Scientist: The target is a bacterial DNA polymerase, or possibly one domain of it: MKPSEALALKRDQLAAIVARYPTTNLRVYGSVVHGKDQDNEELDLLVDALPGATLFHLGGLYNDLEELLGVPVCLLTPPEVPIKYRSQVLAEARPV

The starting binder is an antibody Fv: VH: QVQLVQSGAEVKKPGASVKVSCKASGYTFTYYLIHWVRQAPGQGLEWMGRINSKSGLIKYAPRLQDRVTMTRDTSTSTVYMELSSLRSEDTAVYYCARSYQHYIDYWGQGTTVTVSS VL: DVVMTQSPLSLPVTLGQPASISCKSSQSPPYPFRLLLLNWFQQRPGQSPRRLIYEVSNRASGVPDRFSGSGSGTDFTLKISRVEAEDVGVYYCMQIFRVLYTFGQGTRLEIK

Computed backbone of the complex, before any changes:
């Protein structure tokens, strides 16, 4: 299954998952946004950490998203994006 | 403290199967992935695959996908790796390793599997 | 398939001298996928591997600052500014491409 297909199937459930944690503004970027995603690719996701968010919360969110979507996920916050690529990633990211 | 404790050494004949366990402690099991990596005598590390401990979602190395099965039991915080149709070249130390998403941070002590005729 | 090639495969070093280990990837991962994760692991004799460097240049917790990582694209380097006796072992790079994890063949560091 392609990441874009998994996202389309489960889109309506994503907000509830994000709300379990001190996080907001879940976005997709990378191959999905450019229409170039392939089978066996990770779904590239960004999320904003709210005050009080910890690595524990982000790890939990990551696992809940992977469970719901049934495909591998890469979940980053903006500071975790390597600085060389950060402005490009933030500019292309789209709300889920 | 994070620990990954693996089951003991095994000696097997060609054509048999082996199942190695990896019990996790010191962290929330369902927030991390577990990888399996093996090392043949005098050789380097070979990634075998990984399992999401919460969902059970798996990715196998393509070279092994027909012979390897990974499972987990969240109630005991344990991951299992089973390798079937064993050959002498499967003689190795088998490691489990934890990752936060895509990067590995802690390793188990290793399980020696010897396949001999 | 991606191949990670390390050089040298054997590295004898005089105690207190610097050491440098190269790791080259056969492919540059696509940037939009954030698959630019180059990691280094140390395996001391008779021990399990342990994490040294993640994301090319970030030292893991508890790793001495004499260890440093650098590189970009397909070419990466691990440096030890002054080798100590406890640094003996095998060093592996690893990169992740499209959910596949690939190790280099290892570099054996020895005190001569």
């Amino acid at each position: 299954m392609k990441p874009s297909e998994a996202l389309a199937l489960k889109r309506d459930q994503l907000a509830a998952i994000v709300a379990r944690y001190p996080t907001t503004n879940l976005r997709v970027y990378g191959s999905v946004v450019h229409g170039k995603d392939q089978d066996n690719e990770e779904l590239d996701l960004l999320v904003d950490a709210l005050p009080g968010a910890t690595l524990f919360h982000l790890g939990g969110l990551y696992n809940d998203l992977e469970e719901l979507l049934g495909v591998p996920v890469c979940l980053l916050t903006p500071p975790e994006v390597p600085i060389k690529y950060r402005s490009q990633v933030l500019a292309e990211a789209r709300p889920v | 403290q994070v620990q990954l404790v693996q089951s003991g050494a095994e000696v097997k004949k060609p054509g048999a199967s082996v199942k190695v366990s990896c019990k996790a402690s010191g962290y929330t099991f369902t927030y991390y992935l577990i990888h399996w990596v093996r090392q043949a005598p005098g050789q380097g590390l070979e990634w075998m695959g990984r399992i999401n401990s919460k969902s059970g979602l798996i990715k196998y190395a393509p070279r092994l996908q027909d012979r390897v099965t990974m499972t987990r039991d969240t109630s005991t915080s344990t991951v299992y790796m089973e390798l079937s149709s064993l050959r002498s070249e499967d003689t190795a130390v088998y490691y489990c390793a934890r990752s936060y998403q895509h990067y590995i941070d802690y390793w188990g002590q290793g399980t020696t599997v010897t396949v001999s005729s | 398939d991606v191949v990670m090639t390390q050089s040298p495969l054997s590295l004898p070093v005089t105690l207190g001298q610097p050491a440098s280990i190269s790791c080259k990837s056969s492919q540059s991962p696509p940037y939009p996928f954030r698959l630019l994760l180059l990691n280094w692991f140390q395996q001391r004799p008779g021990q399990s591997p342990r994490r040294l460097i993640y994301e090319v240049s970030n030292r893991a917790s508890g790793v001495p600052d004499r260890f440093s990582g650098s590189g970009s694209g397909t070419d990466f380097t691990l440096k030890i500014s002054r080798v100590e006796a406890e640094d003996v072992g095998v060093y592996y790079c690893m990169q992740i491409f499209r959910v596949l994890y690939t190790f280099g063949q290892g570099t054996r560091l020895e005190i001569k």

Where do they meet?

Colleague: The structures and binding outcomes here are all computer predictions, with nothing measured. Numbering runs sequentially along each chain, and I call antibody residues heavy or light. The heavy loops lie along a helical stretch of the target, with hydrophobic L55 and F56 at one end and polar N63, E66 and E67 at the other, and reach its strand residue L75. The light loops face the target's acidic E41, E42 and D44, along with Y85.

Scientist: The first round is heavy Y31→I. This CDR-H1 tyrosine rests against target F56 and G60. What happens?

Colleague: Predicted binding is improved, and this becomes the template, the design that further mutations build on. The isoleucine packs against target F56 and G59, and its backbone hydrogen-bonds to N63. Heavy Y100 and H102 also gain hydrogen bonds, to the target's G59 backbone and E42 respectively. A compact hydrophobic side chain may let the loops settle closer to the helix.

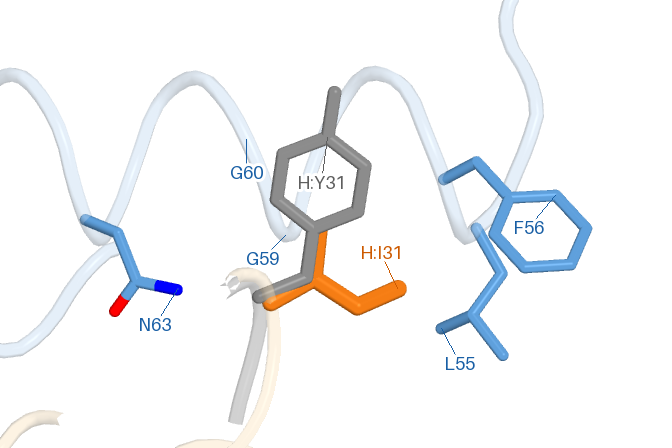
Heavy Y31→I is shown with the old side chain gray, the new one orange, and target L55, F56, G59, G60 and N63 blue. Here and below, any dashes link polar atoms that lie close in one sampled model; the discussion ignores those that don't recur across predictions.

Scientist: What about heavy K54→G in CDR-H2? The lysine touches target N63 and forms a salt bridge with D64.

Colleague: That is a better predicted binder and the new template. Glycine only grazes target N63, while light V99 picks up contacts with target N40 and E41. Perhaps this loop benefits more from a small, flexible residue than from the salt bridge.

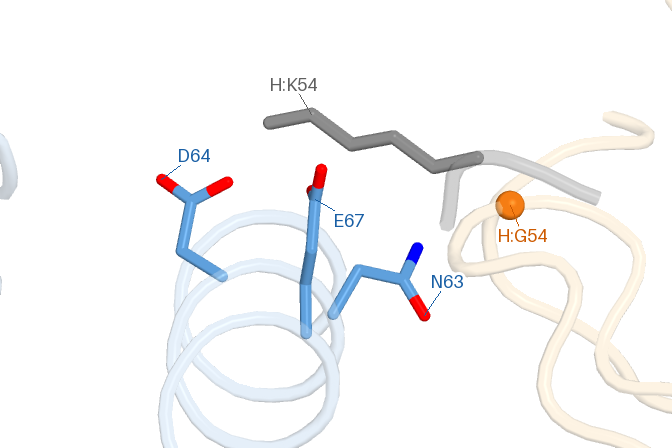
Heavy K54→G appears beside target N63, D64 and E67.

Scientist: Next is heavy R50→I, also in CDR-H2. The arginine starts out paired with target E66, but in this template it only brushes E66 and P72.

Colleague: The modelled interface deteriorates sharply, so the arginine stays. The variant has no reliable placement on the target. Such faint contacts don't explain a loss this large, though the arginine might support the loops or complement the target's negative charge.

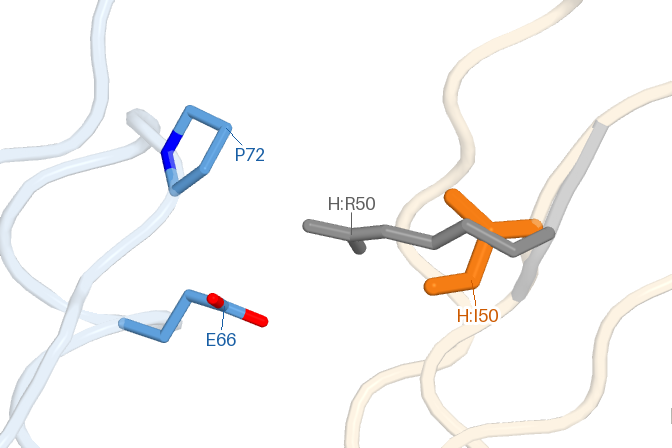
Heavy R50→I is overlaid on the template's pose, near target E66 and P72.

Scientist: And light F33→I? In the template, this CDR-L1 phenylalanine sits among target Y29, L76, P82 and Y85.

Colleague: Predicted binding is greatly reduced, and the mutation is dropped. No convincing bound arrangement emerges. Isoleucine is hydrophobic too, so the likely missing feature is a broad, flat ring to lie against the target's tyrosines and proline.

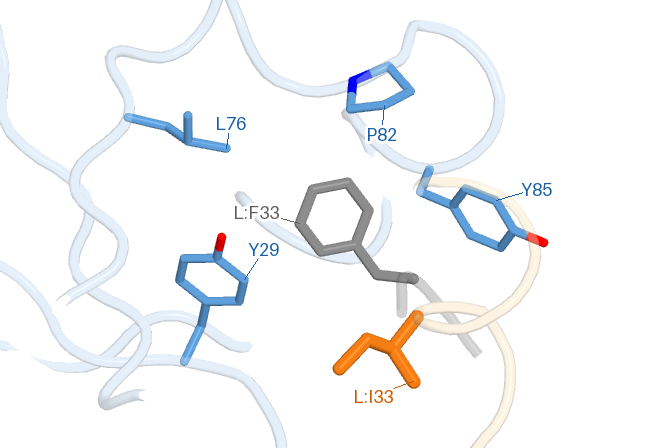
Light F33→I is superimposed on the template's pose, with target Y29, L76, P82 and Y85.

Scientist: This round combines light Y31→K + light V99→R. The tyrosine contacts target Y29 and G30 and hydrogen-bonds to E92. The valine, in CDR-L3, touches target N40, E41 and P72.

Colleague: The pair is expected to hurt badly, and the template stands. The model cannot place the antibody with confidence. Positive charge near an acidic surface is evidently no guarantee of a fit, but neither mutation can be blamed individually.

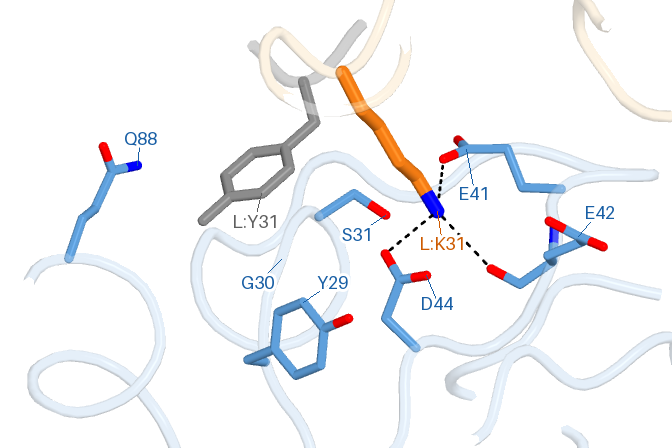
Light Y31→K is drawn with target residues including Y29, G30, E42 and Q88.

Scientist: How about heavy S55→T + light F33→W? The CDR-H2 serine touches target E67, and the phenylalanine still meets Y29, L76, P82 and Y85.

Colleague: The modelled interface improves, and both mutations enter the template. Threonine packs against target N63, while tryptophan keeps Y29 and Y85 and trades L76 and P82 for D44 and C74. Some contacts go, including the hydrogen bond from heavy N52 to target E66. The result fits a preference for an aromatic ring at light 33, although the threonine could also be responsible.

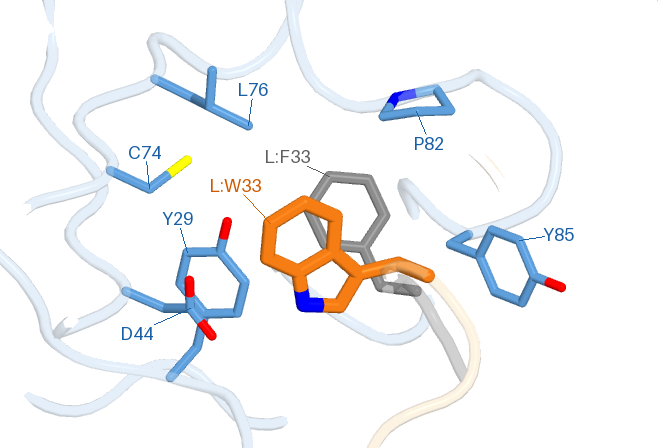
Light F33→W is shown among target Y29, D44, C74, L76, P82 and Y85.

Scientist: Further along CDR-L1, what does light L36→Y do? The leucine leans on target P82 and Y85.

Colleague: Predicted binding is essentially unchanged, so the template keeps leucine. Tyrosine finds no lasting contact, and its neighbours rearrange: light W33 gains target G30 and V89 but loses C74, and light Y31 gains target S31 but loses its bond to E92. These shifts may roughly cancel.

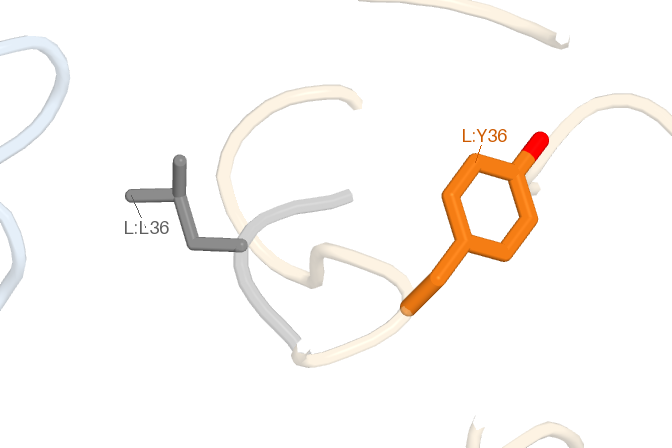
Light L36→Y is shown with the old binder laid onto the new pose and no target residue near enough to draw.

Scientist: Then light R98→S, in CDR-L3. The arginine touches target N40 and makes a salt bridge with E41.

Colleague: It is expected neither to help nor to hurt much, and is not kept. Serine just skims target N40. The salt bridge seems to add little, perhaps because water competes for those charges.

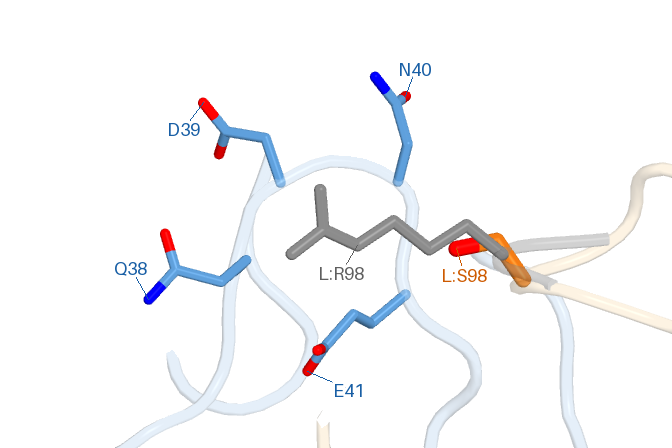
Light R98→S appears beside target Q38, D39, N40 and E41.

Scientist: What about heavy Y100→N? This CDR-H3 tyrosine lies against target L55.

Colleague: It is a far poorer predicted binder, so tyrosine remains. The variant's position on the target is uncertain. A short polar amide probably cannot replace a large ring against leucine, and the ring may also help shape the loop.

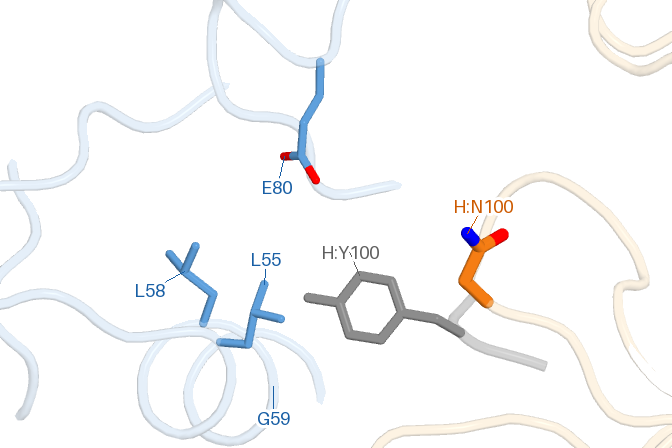
Heavy Y100→N is drawn with target L55, L58, G59 and E80.

Scientist: Now light R98→N, replacing the arginine that meets target N40 and E41.

Colleague: The modelled interface holds about level, and the template stays. Asparagine touches target E41 without a charge pair. As with serine, this suggests that the position does not need a positive charge.

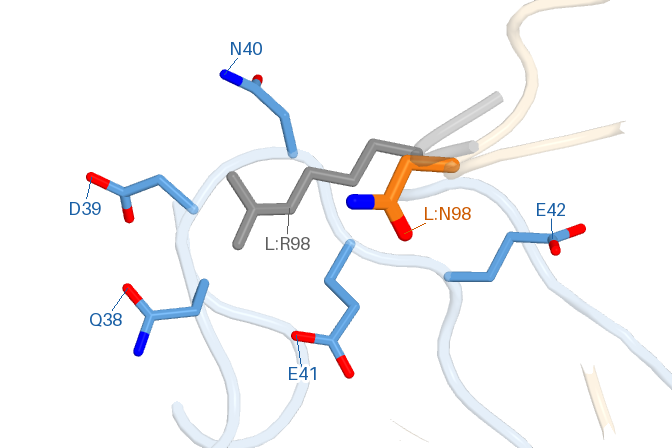
Light R98→N is shown along the target loop from Q38 to E42.

Scientist: And heavy G54→Y, where the glycine scarcely reaches target N63?

Colleague: Predicted binding is reduced, so glycine is retained. Tyrosine does pack against target N63, and heavy L33 and N52 recover contacts with target Y62 and E66, so the contacts don't account for the decline. Since glycine outperforms both lysine and tyrosine, the loop may favor its small size or backbone freedom.

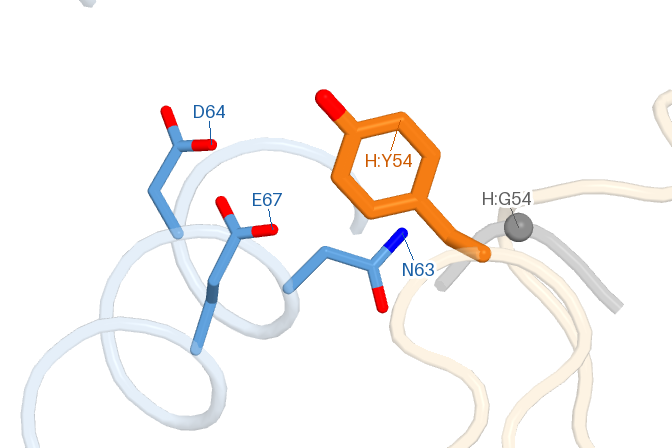
Heavy G54→Y appears with target N63, D64 and E67.

Scientist: This round has heavy Y100→T + light P32→E. The tyrosine contacts target L55, and the CDR-L1 proline contacts target Y85.

Colleague: The modelled interface deteriorates severely, and neither is adopted. Threonine makes no stable contact, while glutamate still touches target Y85. Heavy I31 loses target L55, and heavy H102 loses target E42. Removing the tyrosine could be enough, given the asparagine result, but replacing a rigid proline may contribute.

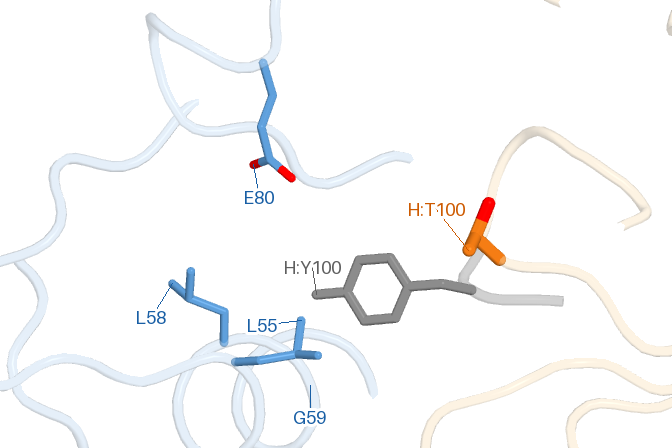
Heavy Y100→T is shown near target L55, L58, G59 and E80.

Scientist: What of heavy Y100→M + heavy Q101→L? The tyrosine meets target L55, while the glutamine packs against Y62 and L75 and hydrogen-bonds to the L75 backbone.

Colleague: Together they make a much poorer predicted binder, leaving the template as it is. The antibody shifts, with methionine touching target L55, F56 and G59 and leucine keeping only Y62. Heavy T28 and I31 lose helix contacts. Leucine's side chain cannot form the hydrogen bond, which may have held the loop in register, but the two effects cannot be separated.

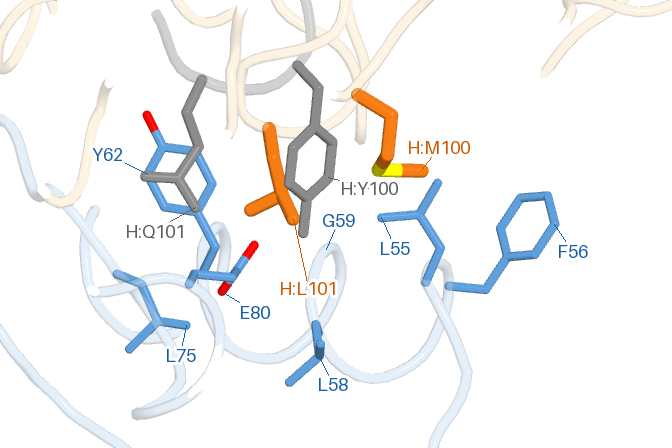
Heavy Y100→M + heavy Q101→L are drawn with target residues including L55, F56, Y62 and L75.

Scientist: Back in CDR-H1, how does heavy Y32→H fare? That tyrosine only brushes target L55.

Colleague: Predicted binding is about the same, and the mutation is not carried forward. Histidine has no persistent target contact, so this position is probably peripheral.

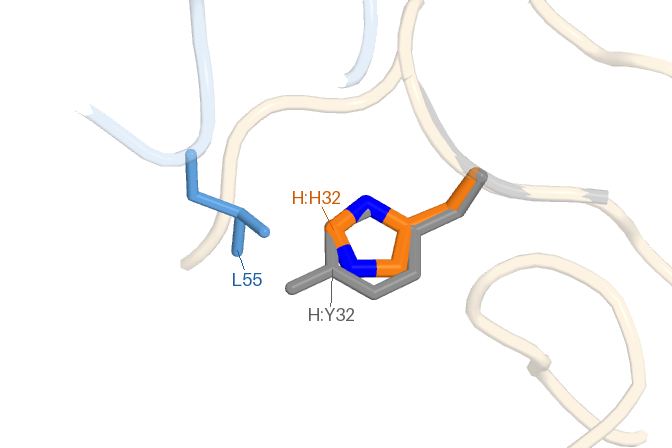
Heavy Y32→H appears beside target L55.

Scientist: Consider heavy H102→R + light Y31→A. The CDR-H3 histidine touches target E42 and C74, hydrogen-bonding to E42. The tyrosine now packs against target G30 and H34 and hydrogen-bonds to H34, Q88 and E92.

Colleague: The modelled interface neither improves nor deteriorates appreciably, so the template holds. Arginine forms salt bridges with target E42 and D44 and keeps C74, while alanine has no steady partner. Either the tyrosine's bonds matter little or the arginine compensates.

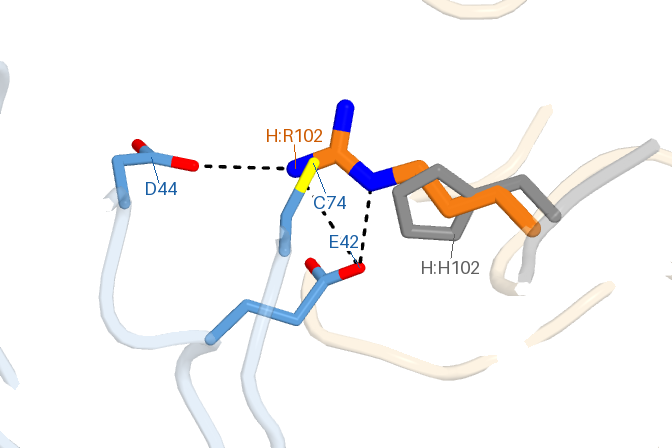
Heavy H102→R is shown with target E42, D44 and C74.

Scientist: And heavy H102→R alone, replacing that same histidine against target E42 and C74?

Colleague: Predicted binding is practically unchanged, and histidine stays. Arginine pairs with target E42 and touches C74, so either side chain seems to suit this spot. With no gain from arginine alone, light Y31 looks dispensable, though the extra bridge to target D44 in the double mutant leaves some doubt.

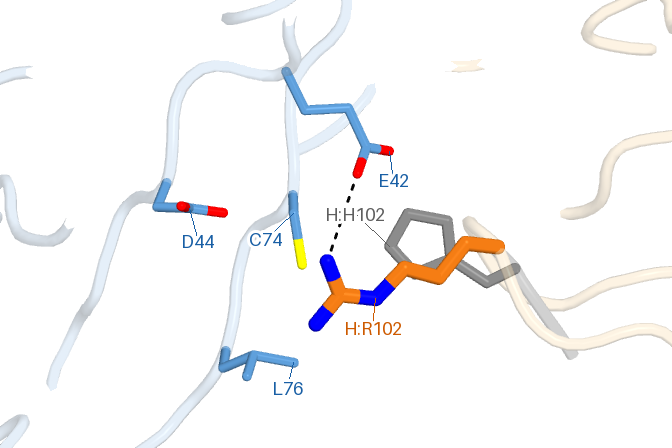
Heavy H102→R is drawn with target E42, D44, C74 and L76.

Scientist: Which design comes out best overall?

Colleague: The template carrying heavy Y31→I + heavy K54→G + heavy S55→T + light F33→W. It is a far better predicted binder than the start, with a confidently modelled interface. Its sequence is: VH: QVQLVQSGAEVKKPGASVKVSCKASGYTFTIYLIHWVRQAPGQGLEWMGRINSGTGLIKYAPRLQDRVTMTRDTSTSTVYMELSSLRSEDTAVYYCARSYQHYIDYWGQGTTVTVSS VL: DVVMTQSPLSLPVTLGQPASISCKSSQSPPYPWRLLLLNWFQQRPGQSPRRLIYEVSNRASGVPDRFSGSGSGTDFTLKISRVEAEDVGVYYCMQIFRVLYTFGQGTRLEIK

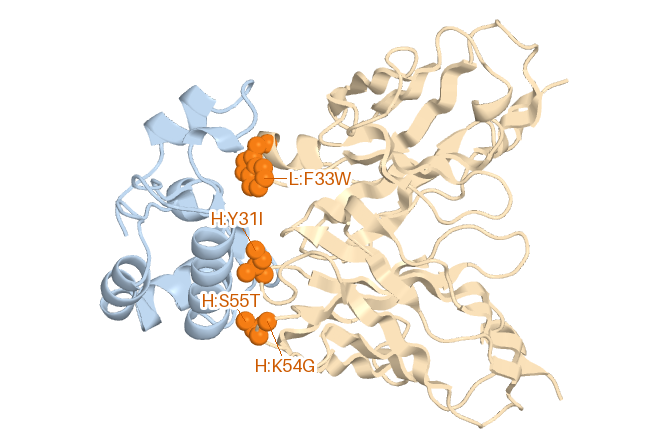
The whole final complex has the target in pale blue, the binder in pale orange, and side chains that differ from the start as orange spheres.

Scientist: So what does this target want from a binder?

Colleague: The predictions favor hydrophobic cover around target L55, F56 and G59, from a compact isoleucine at heavy 31 and a tyrosine at heavy 100. They favor glycine at heavy 54 and an aromatic ring at light 33 against target Y29 and Y85, with tryptophan supported only alongside heavy T55. Polar contacts complete the modelled interface: heavy N52 bonds to target N63, heavy Q101 to the target's L75 backbone, and heavy H102 and light R34 engage the acidic patch around target E42.

Light 36, light 98, heavy 32 and heavy 102 tolerate the replacements tried. The predictions argue against small polar residues at heavy 100, bulk at heavy 54, losing the ring at light 33, and adding positive charges at light 31 and 99 together. They also favor keeping heavy R50, however little it appears to touch.